The binding site on the bacterial DUF4275 family protein posed a problem of mixed chemistry. A short helical stretch and several loops placed tryptophan and leucine side chains beside histidines, charged groups and exposed backbone, so a binder had to cover nonpolar surface while accommodating its polar neighbours.

Target sequence: MRNEAVIHPGRVVRQFSEAEASQLADDWLAVFGKNRQGTNTKAYLWHVFSSGRYPSSAGAAAKRQYEQQAGMEFVVLSNDRKLAFVTDLLPGSSSLSDYYVFPPNLAWTMAFTHEDGWLGPYFARHPDFVKLDAENQFKVEKRRQAEAARRKGWA

Starting minibinder, 93 residues: GLKILMEFFKEKLKPFEDLLSKLSEEDLEKAFKIVEKVMKKEKPKLKDLKEEAEKQGLADTQAVKQALMAIYDNFKEEFGNKEKLEEFIKKNQ

All structures described here, and every gain, loss or absence of change, were estimated by computation rather than measured. Each set of substitutions was applied to, and compared with, the best sequence so far, called the working design.

Design 1, F16A+L19R+L46E, ranked far lower than the starting sequence. Binder loop residue F16 had rested against target G38, T39, S51 and R53, while L19 had grazed target S51 and L46 had met target W46 and E115. The variant could not be placed reliably on the target. Losing three hydrophobic side chains was a plausible cause, but their contributions could not be separated.

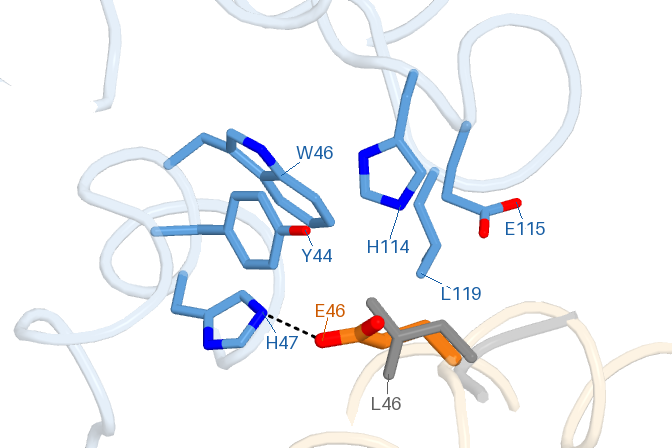
Binder L46E, with the old side chain in gray, the new one in orange and target residues including W46, H47 and E115 in blue. Only one of the repeated predictions is pictured each time, with dashes for its possible hydrogen bonds; some don't hold up in repeat predictions, and the text doesn't count them.

With L46E alone, in design 2, predicted affinity fell. In helix 4 of the binder, the glutamate gained a hydrogen bond to target H47 and contact with L119, but lost the leucine's contact with target W46. It also lay near the like charge of target E115, and repulsion plus lost packing may have outweighed the new bond in this background.

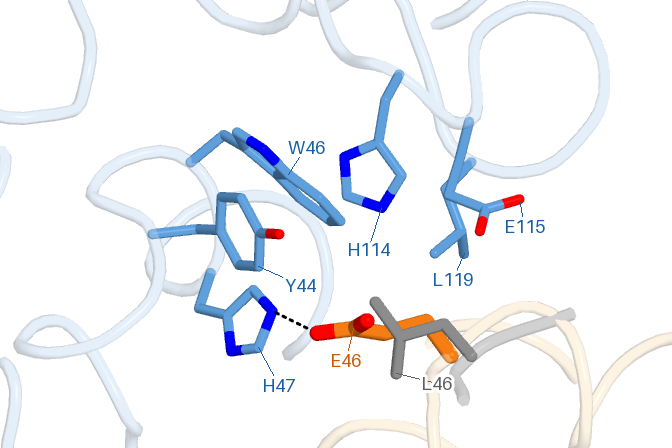
Binder L46E among target W46, H47, E115 and L119.

Design 3 carried L49Y+K65L, and predicted binding was greatly reduced. Binder L49 in helix 4 had leaned on target W118, while K65 in helix 5 had hydrogen bonded to that residue's backbone and lain along W118 and L119. No dependable complex emerged. Leucine cannot donate the lysine's hydrogen bond, and the larger tyrosine may have crowded the tryptophan.

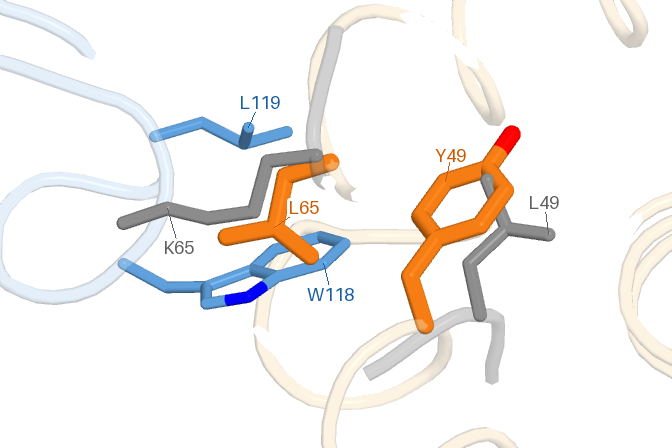
Binder L49Y+K65L laid onto the earlier design's pose, beside target W118 and L119.

Design 4, K50H+K65L, ranked lower. Binder H50 in helix 4 touched target W118 as the lysine had. L65 also reached W118, but without the backbone hydrogen bond or the contact with target L119, and the bond from binder D60 to W118 disappeared too. New bonds from binder Q62 and Q66 to the target backbone apparently did not compensate.

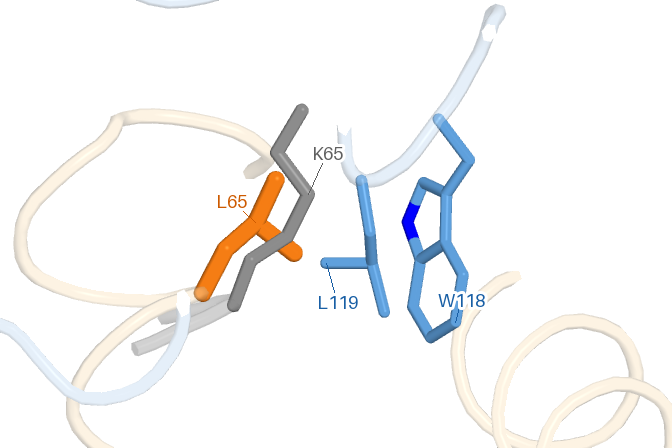
Binder K65L next to target W118 and L119.

Predicted affinity fell for K41L+Q66E in design 5. Binder loop position 41 made no persistent target contact with either side chain. In helix 5, E66 kept the glutamine's contacts with target S51 and G52 and added S50, while binder D60 lost its bond to target W118. The cost of partly burying a carboxylate was a possible explanation, although Q66E was not tested alone.

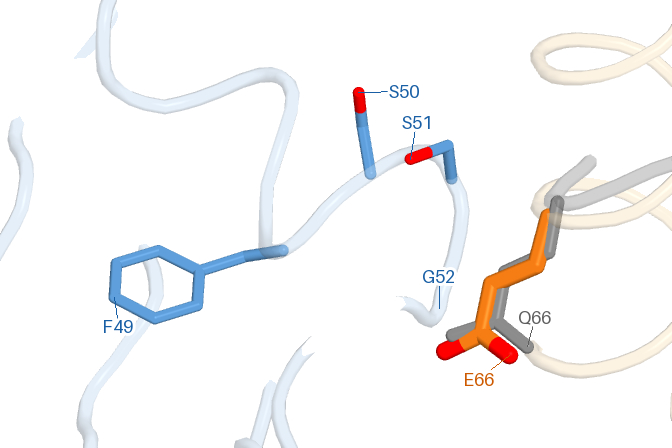
Binder Q66E with target F49, S50, S51 and G52.

L46N+Q66S, design 6, ranked much lower. The original binder leucine had contacted target W46 and E115, and the glutamine target S51 and G52. The variant's binding mode was too uncertain to interpret, but a polar asparagine and a short serine would probably have covered both patches less well.

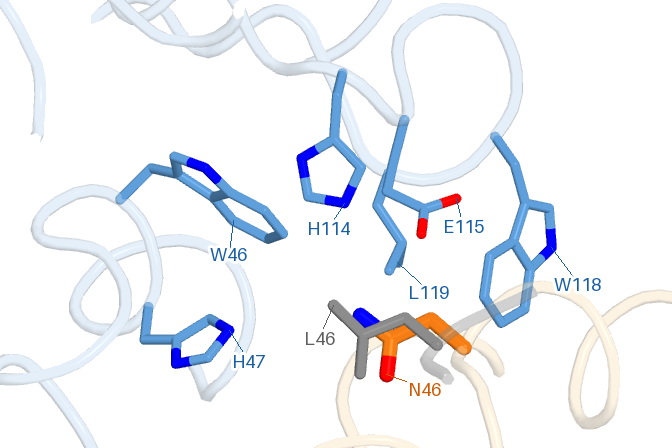
Binder L46N near target W46, H47, E115 and W118.

In design 7, L46A+E51K reduced predicted binding. Binder A46 no longer reached target W46 and only brushed E115, W118 and L119. Binder position 51, also in helix 4, had no lasting contact before or after, which suggested that the loss of bulk at position 46 was the likelier cause.

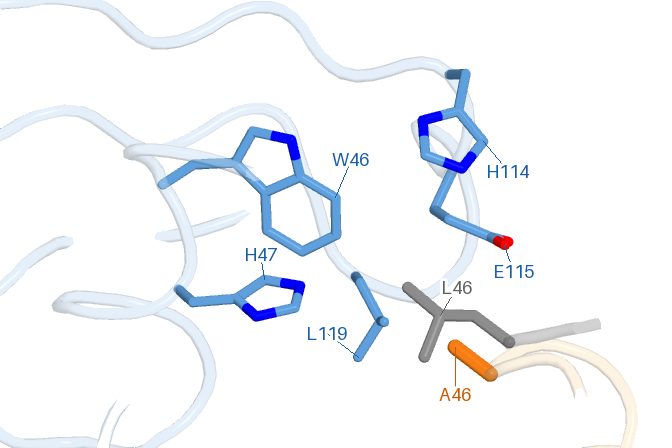
Binder L46A with target W46, E115 and L119.

Design 8 introduced K65M alone, and predicted affinity fell sharply. The binder lysine had combined packing against target W118 and L119 with a hydrogen bond to the W118 backbone, and with methionine no credible bound arrangement was found. Methionine is similarly long and flexible but lacks the charged donor group, so this result, like those containing K65L, implied that the polar tip mattered.

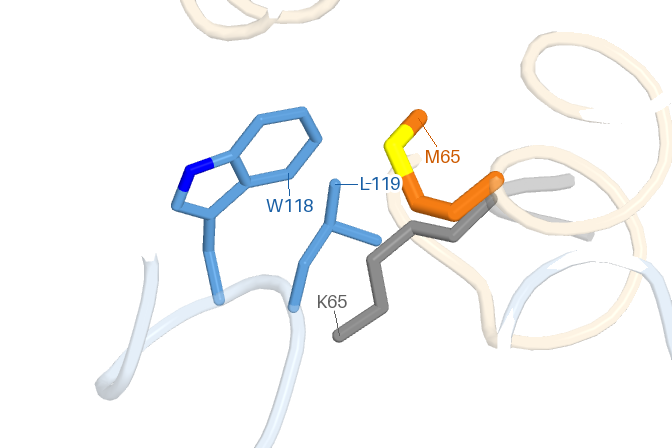
Binder K65M beside target W118 and L119.

Design 9, K50I+N74Q, ranked far lower. Binder K50 had lain against target W118, and N74 in helix 5 had hydrogen bonded to the backbone of target G38. The complex could not be modelled with confidence. A branched isoleucine and a longer amide may have disturbed two separate parts of the interface at once.

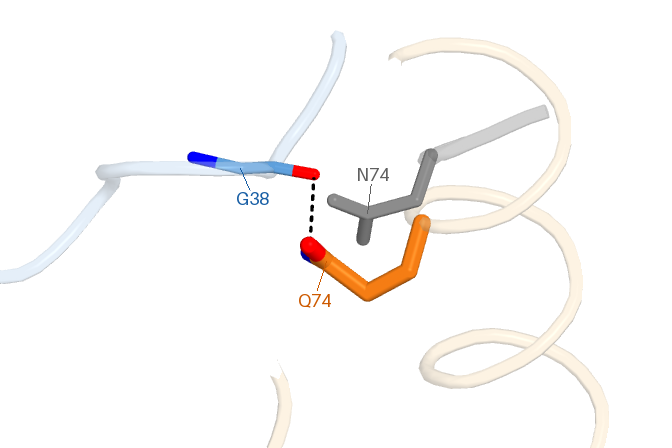
Binder N74Q and target G38.

Predicted binding was reduced by N74L in design 10. The leucine could not reproduce the asparagine's hydrogen bond to target G38 and found no stable contact in its place. Binder D73 also lost its bond to the target N40 backbone, D60 its bond to target W118, and L46 its contact with target W46. Although binder Q62 and Q66 gained bonds to the target backbone, the pattern suggested that N74 helped seat the binder.

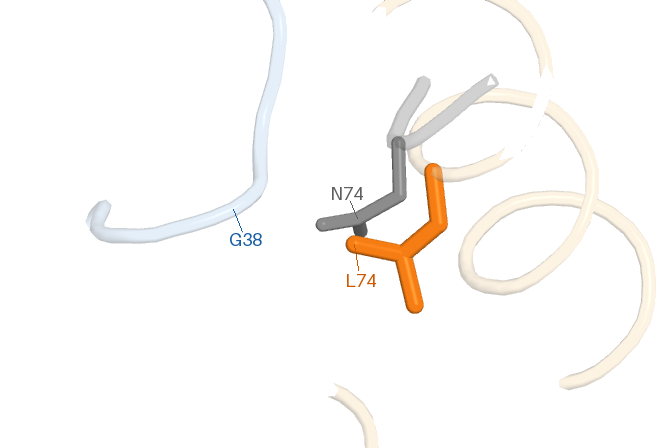
Binder N74L alongside target G38.

Design 11, K47R+K65R, ranked higher and became the working design. In binder helix 4, R47 settled against target E115, which the lysine had only skimmed. R65 preserved the backbone hydrogen bond to target W118 and the packing with W118 and L119, and binder D73 added packing against target H47. Arginine retained the long stem and positive donor group that position 65 seemed to need, though either substitution could have supplied the gain.

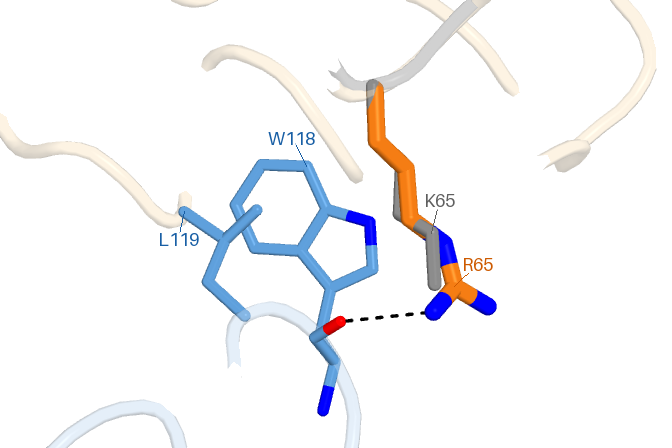
Binder K65R with target W118 and L119.

For design 12, M69H, predicted affinity fell relative to the new working design. Binder M69 in helix 5 had spanned target H47, S50, S51 and L119. Histidine kept contact with H47 and S50 and hydrogen bonded to the serine, but no longer reached S51 or L119, and binder R65 also lost touch with L119. A rigid polar ring appeared to fill this space less well than a flexible nonpolar chain.

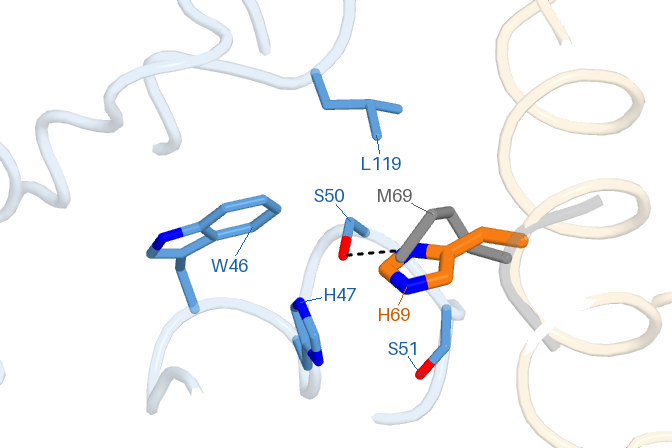
Binder M69H among target H47, S50, S51 and L119.

Q66K left predicted binding essentially unchanged in design 13 and was not carried forward. The lysine retained the glutamine's contact with target S51 and added G52, while binder R65 lost contact with target L119. Position 66 thus seemed to tolerate another long polar side chain without benefiting from a positive charge.

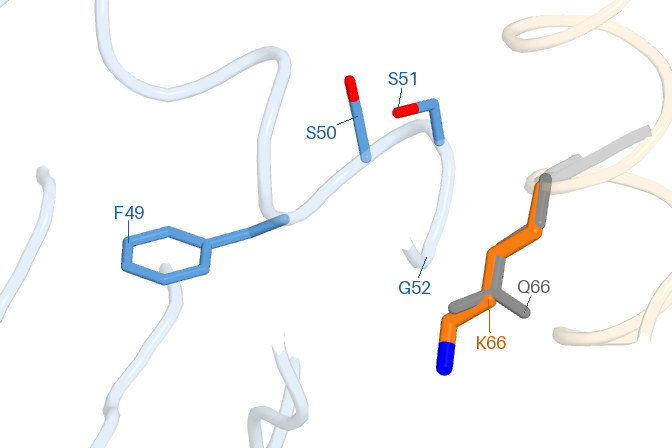
Binder Q66K near target F49, S50, S51 and G52.

Design 14, M69S, ranked lower. The serine touched only target S50, giving up the methionine's contacts with H47, S51 and L119. As with M69H, the bond from binder D60 to target W118 was lost. Both results suggested that position 69 needed enough reach to bridge the target helix and the loop bearing L119.

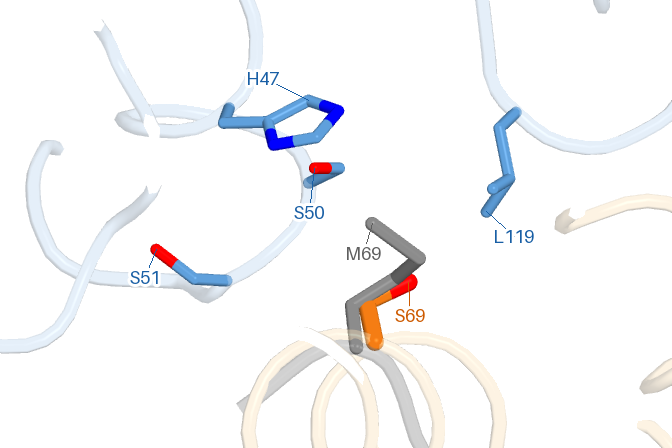
Binder M69S with target H47, S50, S51 and L119.

In design 15, L19V improved predicted binding and entered the working design. The leucine in binder helix 2 had made only glancing contact with target S51, and the valine was similarly peripheral to S51 and R53. Neighbouring binder D18, however, formed a salt bridge with target R53. The smaller side chain may have helped indirectly, by letting this charge pair close.

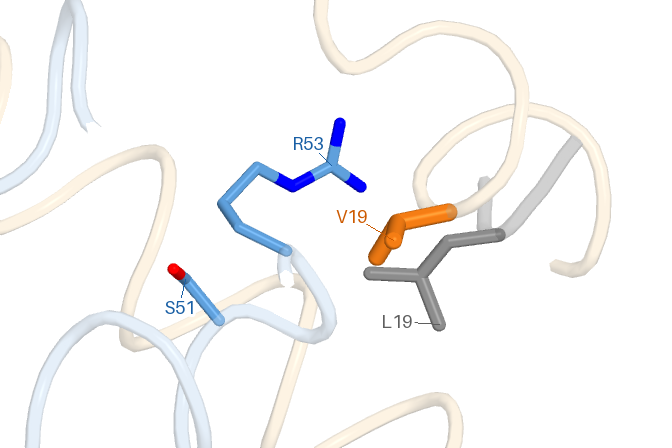
Binder L19V beside target S51 and R53.

Design 16 combined L46E+E51K+E77N, and predicted affinity rose, so all three were retained. Binder E46 kept the leucine's contacts with target W46 and E115, added H47 and L119, and hydrogen bonded to both H47 and H114, although the like charge of E115 remained close. In helix 5, N77 bonded to the backbone of target G38, which the glutamate had scarcely reached. Binder position 51 still had no regular target partner.

L46E alone had ranked lower in design 2, where it lacked the contact with target W46 and the bond to H114. A better fit in the altered binder could have explained the difference, but so could the accompanying substitutions, and none could be credited individually.

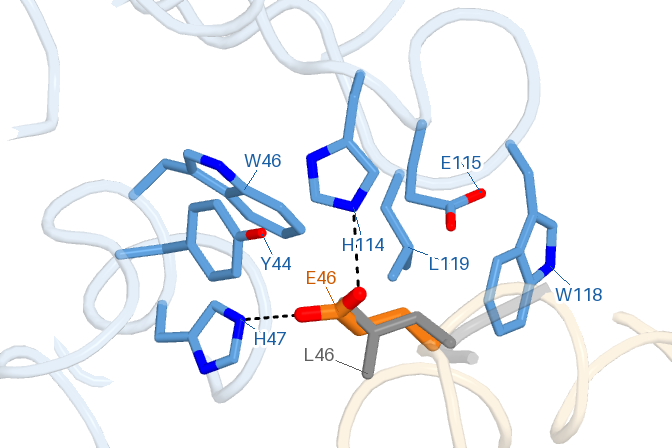
Binder L46E amid target W46, H47, H114, E115 and L119.

Design 17, E17K, ranked lower. Neither side chain at this position in binder helix 2 engaged the target consistently, but the adjacent salt bridge between binder D18 and target R53 was lost. Reversing the charge may have made this part of the binder less attractive to the arginine.

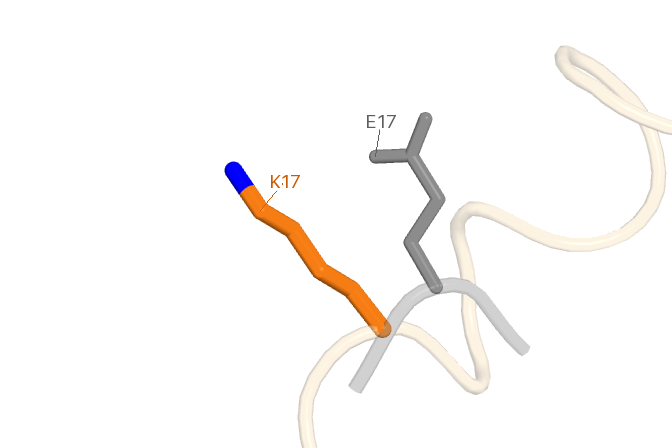
Binder E17K, with no target residue close enough to be drawn.

Design 16 was the best overall. It carried L19V+L46E+K47R+E51K+K65R+E77N, ranked far higher than the starting sequence and had a confidently predicted interface.

Final sequence: GLKILMEFFKEKLKPFEDVLSKLSEEDLEKAFKIVEKVMKKEKPKERDLKKEAEKQGLADTQAVRQALMAIYDNFKNEFGNKEKLEEFIKKNQ

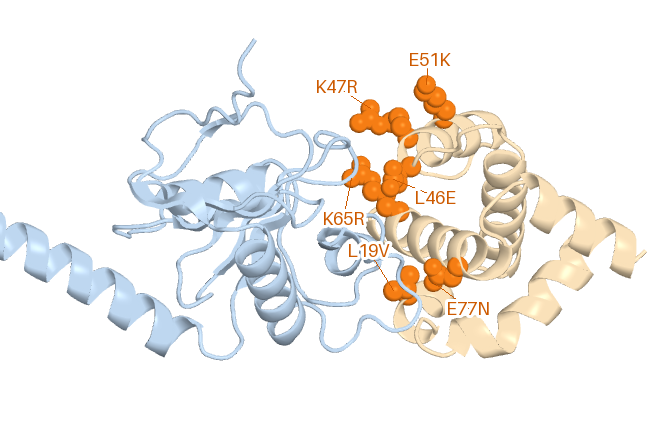
The whole final complex, with the target in pale blue, the binder in pale orange and side chains that differ from the start as orange spheres.

Taken together, the predictions favored a binder that combined packing with hydrogen bonds to the target's loop backbones. At target W118 and L119, they favored a long, positively charged donor at binder position 65, supported by K50 and D60, with binder R47 forming a salt bridge to target E115. Position 69 was best served by a flexible, nonpolar methionine, and position 66 by glutamine or lysine. Along target G38 to N40, the preferred design used the short polar side chains of binder D73, N74 and N77, with the aromatic F16 alongside. Near target R53, it kept acidic binder residues at 17 and 18 and a valine at 19.

Binder position 46 accepted leucine, or glutamate in a setting where it reached both target histidines and still touched target W46. The predictions disfavored nonpolar replacements at binder positions 65 and 74, histidine or serine at 69, lysine at 17, and the combinations that put alanine or asparagine at 46, or glutamate or serine at 66.